# Mutating a nanobody against a YCII-related domain protein

The target is a YCII-related domain-containing protein from Agaricomycetes.

Target sequence: MSAASTADCAPKKHLFMVYAPDKTEEGTLARRLAVREQHLAASKPRHESGLTRVGGMFTTPEGVTSPDAPKHMLGSLMIYEAESIEQVKEIIENDIYYTSGVWDPARMVIAPFFTGHPI

Starting nanobody (both chains are numbered sequentially): QVQLQESGGGLVQAGGSLRLSCAAAGRTSSIWLIGWFRQAPGKEREFVGTMYWGDGRTYYADSVKGRFIISRDNAKNTVYLQMNSLKPEDTAVYYCAAEVITGGTPSGYDYWGQGTQVTVSS

Predicted complex (target, then binder):
């Protein structure tokens, strides 16, 4: 109904960061690995469209001590370019890592993100 | 580039054992994960287990844990899947797959073998 919708055709988008640590319970890494292919396949269209500006895993520090150092996965980090935080929350809550119990909702952080440099 | 070739599939009776091999060639130093997947007719491809290339740690799907063992022969760049206590539901084409270290976002397993058939008869 708003006449402003025709004058502001381009949707406003914002950056949001998601810090999504994995649960620390035994068996969590095996569960992450078991559903990882499905997670990555579902994430790929969002990377390709630019909705996911940054997406990856984070690891223990020894993961960068040599090229073949083991990458012990501790969780996920994403930066989304989305219209609202509610859109980001919906993406996260429907992710197989969330629904299968890989990510820890109690430690998760979803917040607007402002950077001094383009990403 | 990494090239993977599975071998060792065949027909085995329930309760039996079989060992699959996955020979890796090419730039194998770039591999960080090597894993086994399987696909039964009419079903989606299913994770079986994986090994961290650098330290040899292994992780398994619940359906095979305690029965299947992934191991590696570093001298031959070969990974094995030892399958014990086989059941008819283990019947599938088994694939090995490798993910390589690249800059940027992990994209999943980059290289796949052509598969080897395992048939478990009751």
């Amino acid at each position: 109904m708003s006449a402003a919708s025709t004058a502001d055709c381009a949707p406003k988008k914002h950056l949001f960061m998601v810090y999504a640590p994995d649960k620390t319970e035994e068996g969590t890494l095996a569960r992450r690995l078991a559903v990882r292919e499905q997670h990555l396949a579902a994430s790929k269209p969002r990377h390709e469209s630019g909705l996911t500006r940054v997406g990856g895993m984070f690891t223990t520090p020894e993961g960068v001590t040599s090229p073949d150092a083991p990458k012990h996965m501790l969780g996920s980090l994403m930066i989304y370019e989305a219209e609202s935080i509610e859109q980001v929350k919906e993406i996260i809550e429907n992710d197989i890592y969330y629904t299968s119990g890989v990510w820890d909702p109690a430690r998760m952080v979803i917040a607007p993100f402002f950077t001094g440099h383009p990403i | 580039q990494v090239q993977l070739q599975e071998s060792g599939g065949g027909l085995v009776q329930a309760g039996g054992s079989l060992r699959l091999s996955c020979a890796a060639a090419g730039r194998t130093s770039s591999i960080w994960l090597i894993g086994w997947f399987r696909q039964a007719p009419g079903k989606e491809r299913e994770f079986v287990g994986t090994m961290y290339w650098g330290d040899g740690r292994t992780y398994y799907a619940d359906s095979v844990k305690g029965r299947f063992i992934i191991s590696r022969d570093n001298a031959k760049n070969t990974v094995y899947l030892q399958m014990n206590s086989l059941k008819p539901e283990d019947t599938a084409v088994y694939y090995c797959a490798a993910e390589v270290i690249t800059g940027g976002t992990p994209s999943g397993y980059d290289y796949w073998g052509q598969g080897t058939q395992v048939t478990v008869s009751s």

Nothing here is measured: all structures and effects on binding are computed predictions.

## Round 1: L33F

Is L33F an improvement or a regression in binding over the starting design?

Prediction: A large regression. The binder's Leu33, in CDR1, only grazes target Leu33 and Arg36, yet with phenylalanine there the complex cannot be placed reliably. The leucine may matter for the binder's own shape.

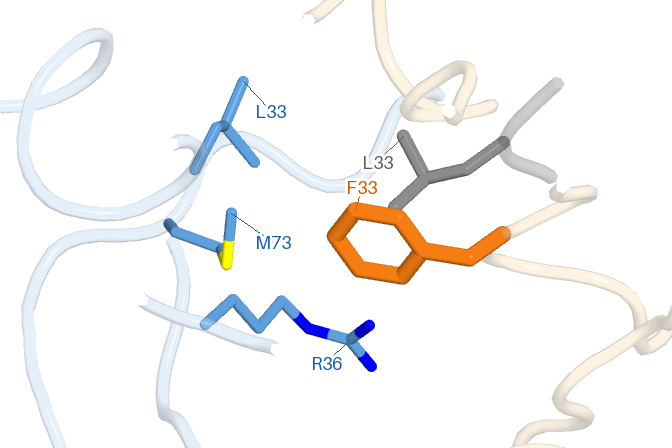
L33F near target Leu33, Arg36 and Met73, with the old side chain gray, the new one orange and target residues blue. Dashes in these pictures mark polar contacts in a single prediction; the text counts only contacts that most of the models share.

## Round 2: D55G

What happens to binding with D55G?

Prediction: It likely goes down. The binder's Asp55, in CDR2, rests against target Pro70. Glycine makes no lasting contact, and binder Arg57 also leaves target His72. Removing the side chain may loosen this stretch of the loop.

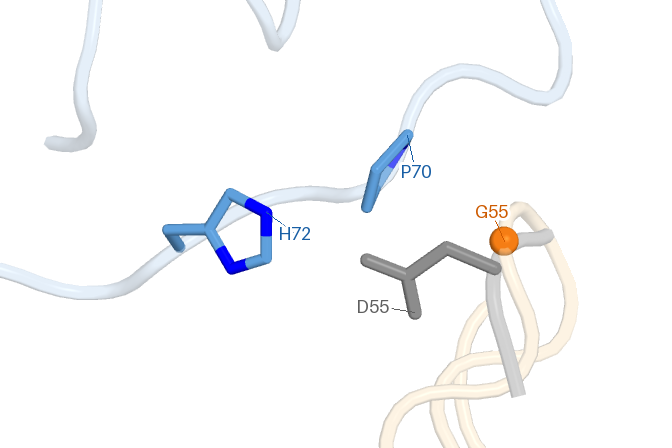
D55G beside target Pro70 and His72.

## Round 3: E99T

Does E99T make the association less stable?

Prediction: No, stability is about the same, and Glu99 stays. This CDR3 glutamate forms a salt bridge with target Arg36, whereas threonine hydrogen-bonds to the arginine and lies against it. Binder Leu33 and the Ser107 backbone also engage Arg36, while binder Tyr52 loses target Lys71. The gains and losses appear to cancel.

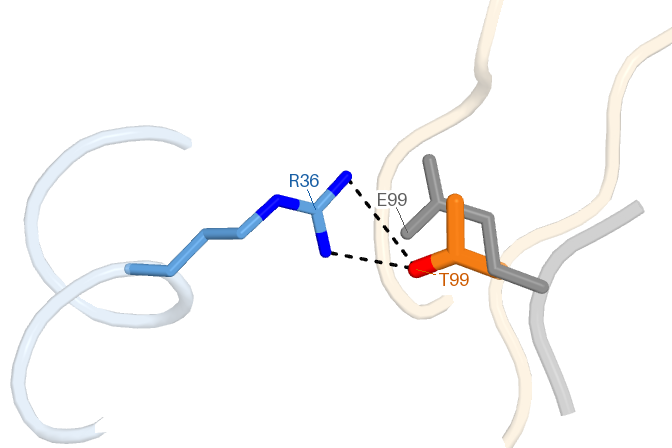
E99T beside target Arg36.

## Round 4: Y52K

Imagine a binder that differs from the current lead only by Y52K. How would its affinity compare?

Prediction: Much lower. The binder's Tyr52, in CDR2, lies against target Pro70, Lys71 and His72 and hydrogen-bonds to the Lys71 backbone. With lysine, no dependable binding mode emerges. A flexible, charged chain is probably a poor substitute for the flat ring.

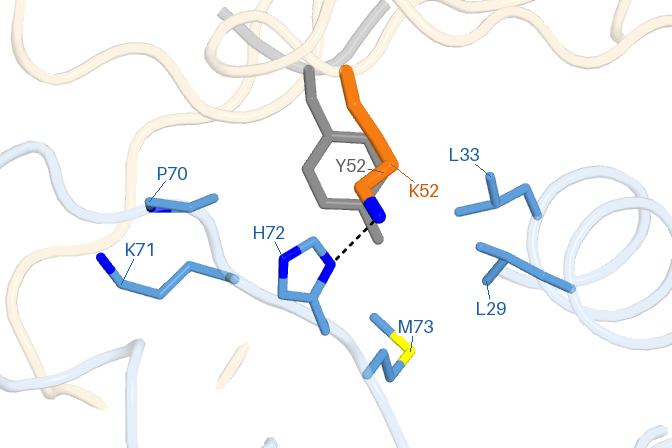
Y52K with target Leu29, Leu33 and Pro70 to Met73.

## Round 5: W32E

If W32E went into the binder, would the complex be more or less stable?

Prediction: More stable, and this variant becomes the current lead. In CDR1, Trp32 touches target Met57, Lys71 and Met73. Glutamate gives up both methionines but sits against Pro70 and Lys71 and hydrogen-bonds to the Lys71 backbone. This exposed loop may suit a polar partner better than a bulky ring.

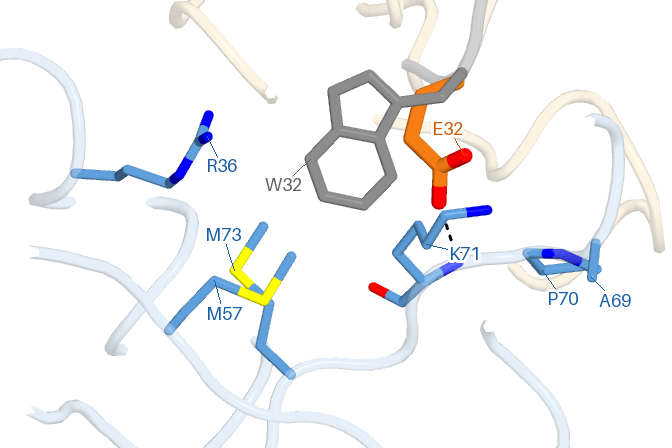
W32E with target Arg36, Met57, Ala69, Pro70, Lys71 and Met73.

## Round 6: Y52F

Does Y52F improve or weaken binding relative to the current lead?

Prediction: Neither; it performs on par, and Tyr52 stays. Without the hydroxyl, the ring trades target Pro70, Lys71 and His72 for Met73. Binder Glu32 loses Pro70 and Lys71, while binder Arg57 picks up a hydrogen bond to the Lys71 backbone. The hydroxyl seems dispensable when the ring remains.

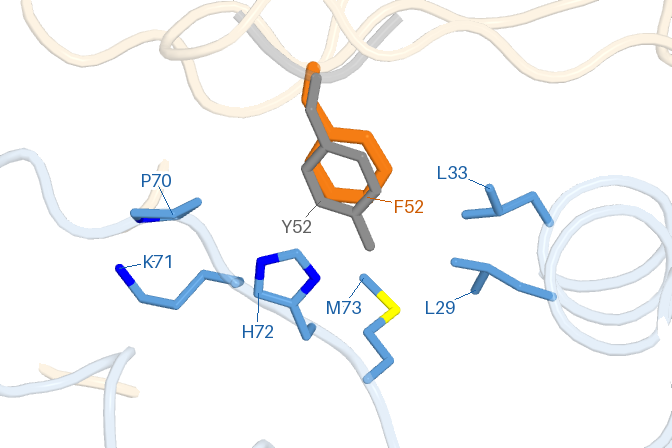
Y52F with target Leu29, Leu33 and Pro70 to Met73.

## Round 7: Y52V

What does Y52V do to binding?

Prediction: It likely drops sharply. Valine keeps no steady hold on the target loop that tyrosine touches. Binder Asp55 also loses target Pro70 and His72, and binder Arg57 loses His72. A short hydrophobic side chain apparently cannot support this part of CDR2 as a ring does.

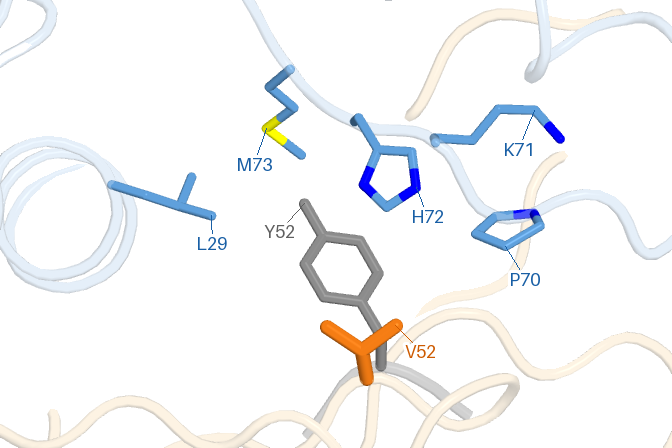
Y52V with target Leu29 and Pro70 to Met73.

## Round 8: L33V

Does L33V destabilize the association?

Prediction: Yes, it becomes far less stable. The binder's Leu33 only brushes target Leu33, Arg36 and Met73, and valine leaves the arrangement of the complex uncertain. Such light contacts do not explain the loss. Since larger and smaller replacements both fare badly, leucine's particular shape may be needed.

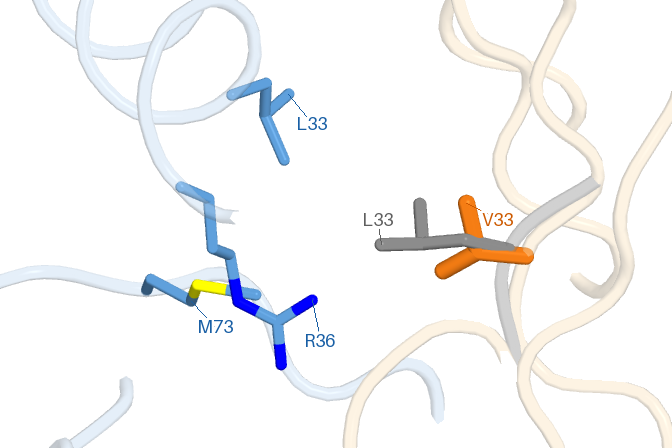
L33V laid onto the earlier design's pose, near target Leu33, Arg36 and Met73.

## Round 9: Y52Q

Suppose the current lead carried Y52Q. How would its affinity compare?

Prediction: Much lower. Glutamine preserves tyrosine's hydrogen bond to the target Lys71 backbone and its contact with Pro70, but no longer lies against Lys71 or His72. Taken with the lysine, phenylalanine and valine variants, this suggests that the aromatic ring matters more than the hydrogen bond.

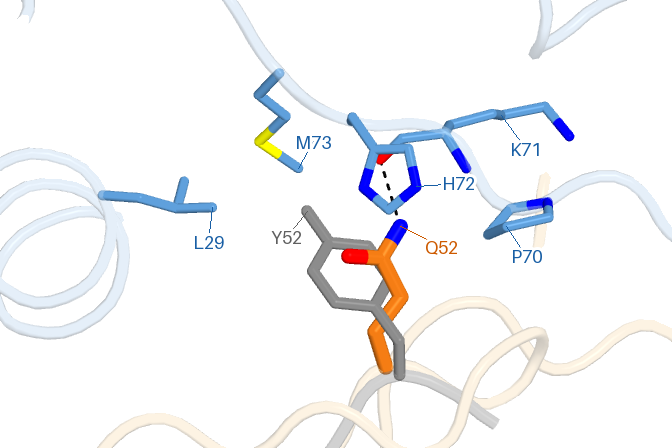
Y52Q with target Leu29 and Pro70 to Met73.

## Round 10: Y109S

With Y109S in the binder, would the complex be more or less stable?

Prediction: Much less stable. Tyr109, in CDR3, makes only glancing contact with target Arg36, yet the serine variant has no trustworthy docked position. That contact hardly accounts for the result; the ring may help hold CDR3 in shape.

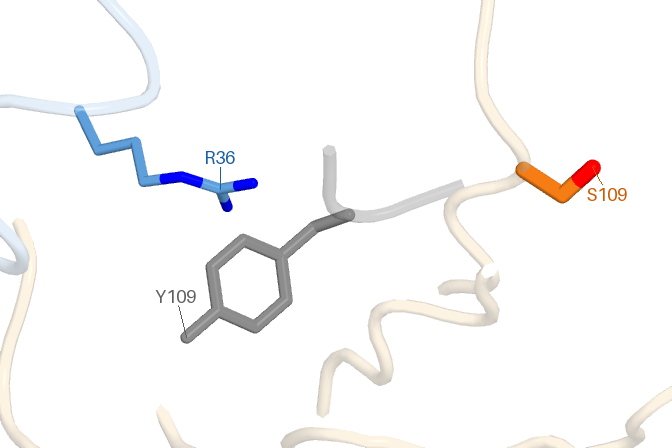
Y109S laid onto the earlier design's pose, near target Arg36.

## Round 11: Y59H

For binding, is Y59H a step forward or back from the current lead?

Prediction: A long step back. The binder's Tyr59, in CDR2, covers Leu29, Ala30 and Leu33 on a target helix. With histidine, the complex cannot be modelled with confidence. Its smaller, more polar ring probably suits this hydrophobic patch poorly.

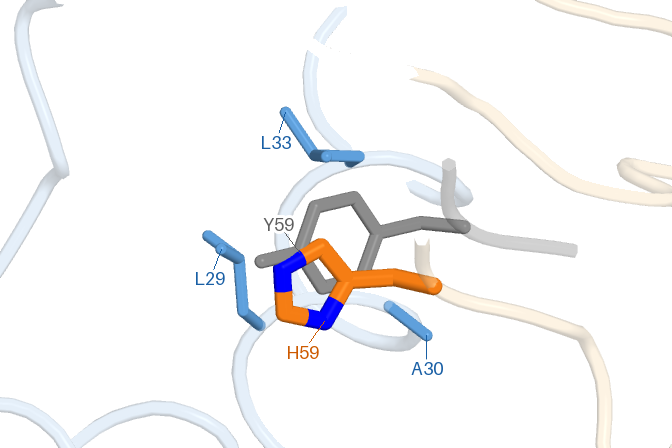
Y59H beside target Leu29, Ala30 and Leu33.

## Round 12: G54A

What happens to binding in the G54A variant?

Prediction: It likely goes up, and the current lead now carries G54A along with W32E. Gly54, in CDR2, has no lasting contact with the target, while alanine's methyl group reaches target Pro70. The gain may come from this small nonpolar contact, or from a less flexible backbone.

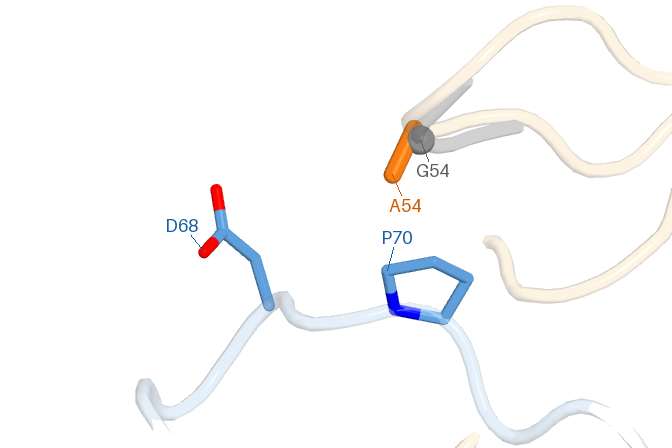
G54A near target Asp68 and Pro70.

## Round 13: Y59G

Does Y59G make the association less stable?

Prediction: Yes, by a wide margin. Where tyrosine covers target Leu29, Ala30 and Leu33, glycine only skims the last two. Binder Glu32 also loses its hydrogen bond to the target Lys71 backbone, and binder Tyr52 leaves His72. Binder Asp55 moves away from the like-charged target Glu62, but this apparently cannot offset uncovering the hydrophobic patch.

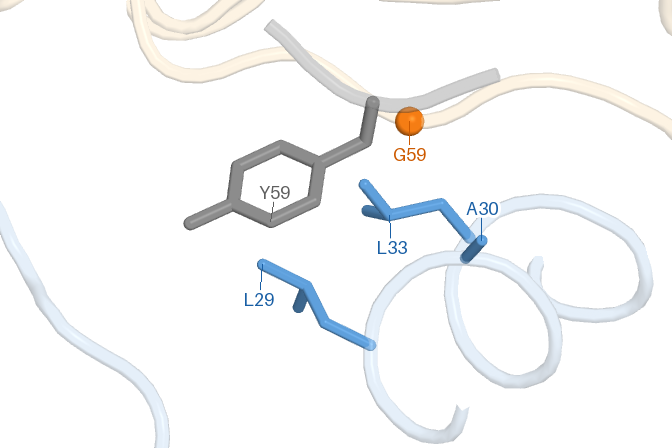
Y59G beside target Leu29, Ala30 and Leu33.

## Round 14: E99D

Imagine changing the current lead only by E99D. How would its affinity compare?

Prediction: Much lower. The shorter aspartate keeps the salt bridge to target Arg36, but contacts shift around target Glu37. Binder Phe37 and the Tyr109 backbone let go of it, while binder Arg45 forms a salt bridge with it and Trp112 touches it. Binder Asp55 also moves away from target Glu62. These mixed changes do not clearly explain so large a loss.

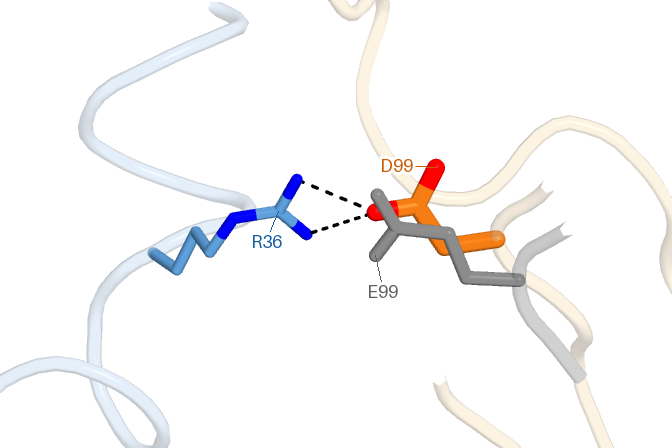
E99D beside target Arg36.

## Round 15: Y109N

Would Y109N leave the complex more or less stable?

Prediction: Far less stable. In the current lead, binder Tyr109 lies against target Glu37 and hydrogen-bonds to it through its backbone. Asparagine yields no convincing complex. As with serine, a small polar side chain seems unable to replace the ring, whether in shaping CDR3 or in meeting the target.

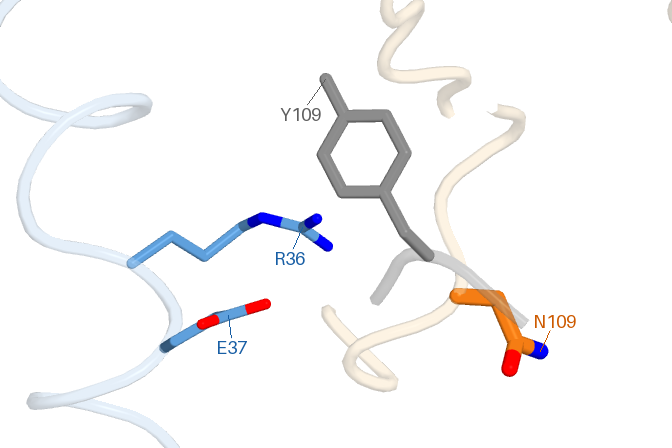
Y109N near target Arg36 and Glu37.

## Round 16: P106F

In terms of binding, is P106F an improvement or a regression?

Prediction: An improvement, and P106F joins W32E and G54A in the current lead. Pro106, in CDR3, touches only target Met57. Phenylalanine spans Leu40, Gly56 and Met57, plausibly filling a nonpolar site between helix and strand, where glycine leaves room for a ring.

Elsewhere, binder Leu33 settles against target Leu33, binder Arg45 forms a salt bridge with target Glu37, and binder Asp55 draws away from target Glu62. Binder Ala54 loses target Pro70, and the binder's Tyr109 backbone loses its hydrogen bond to Glu37.

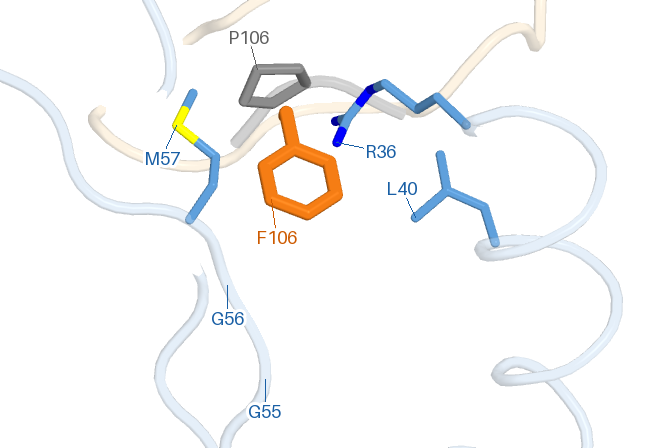
P106F with target Arg36, Leu40, Gly55, Gly56 and Met57.

## Round 17: G104N

How does binding respond to G104N?

Prediction: It likely goes up, and the mutation is added to the current lead. Neither glycine nor asparagine at this CDR3 position makes steady contact with the target, so contacts do not explain the gain. An effect on the loop's conformation is possible.

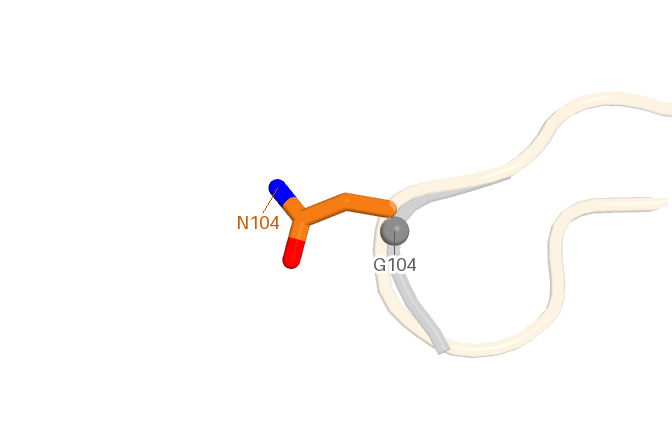
G104N, with no target residue close enough to be drawn.

## Round 18: E99D

Does E99D weaken the association now that the current lead carries P106F and G104N?

Prediction: No, stability is about the same, and Glu99 stays. Either acid forms the salt bridge with target Arg36. The mutation that is so costly in round 14 is tolerated here, perhaps because the altered CDR3 accommodates a shorter side chain. A mutation's effect can depend on the sequence around it.

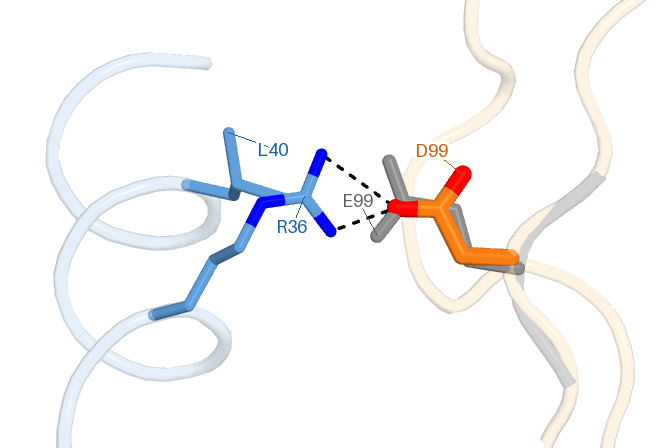
E99D near target Arg36 and Leu40.

## The resulting design

The best design overall carries W32E, G54A, G104N and P106F. It is predicted to bind far better than the starting nanobody, and its interface is modelled with confidence.

Final sequence: QVQLQESGGGLVQAGGSLRLSCAAAGRTSSIELIGWFRQAPGKEREFVGTMYWADGRTYYADSVKGRFIISRDNAKNTVYLQMNSLKPEDTAVYYCAAEVITGNTFSGYDYWGQGTQVTVSS

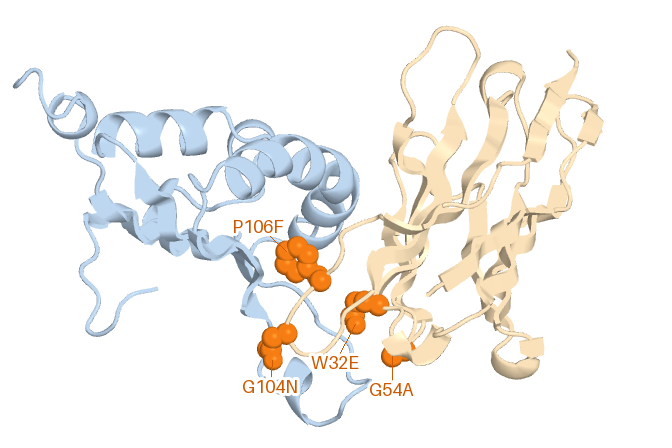
The final complex, with the target pale blue, the binder pale orange and the side chains that differ from the start as orange spheres.

## What this target wants from a binder

Along the target helix, the predictions favor hydrophobic cover. Binder Tyr59 lies over Leu29, Ala30 and Leu33, with binder Phe47 and Thr50 alongside. Target Arg36 takes an acidic or hydrogen-bonding partner at binder position 99, where glutamate is a safer choice than aspartate. Binder Phe37 and Tyr109 meet target Glu37, and a large nonpolar ring at position 106 reaches target Leu40, Gly56 and Met57.

At the target loop from Pro70 to His72, the predictions favor an aromatic ring at binder position 52 and polar partners around it. Binder Glu32 hydrogen-bonds to the Lys71 backbone, binder Asp55 and Arg57 hydrogen-bond to His72, and binder Ile101 rests against Lys71. Alanine at binder position 54 and asparagine at 104 are each preferred to glycine, though neither holds a steady contact in the final complex.

The predictions argue against a nonaromatic residue at binder position 52, glycine at 55, histidine or glycine at 59, and small polar residues at 109. They also favor keeping the binder's Leu33, whose light contacts understate how poorly it tolerates phenylalanine or valine.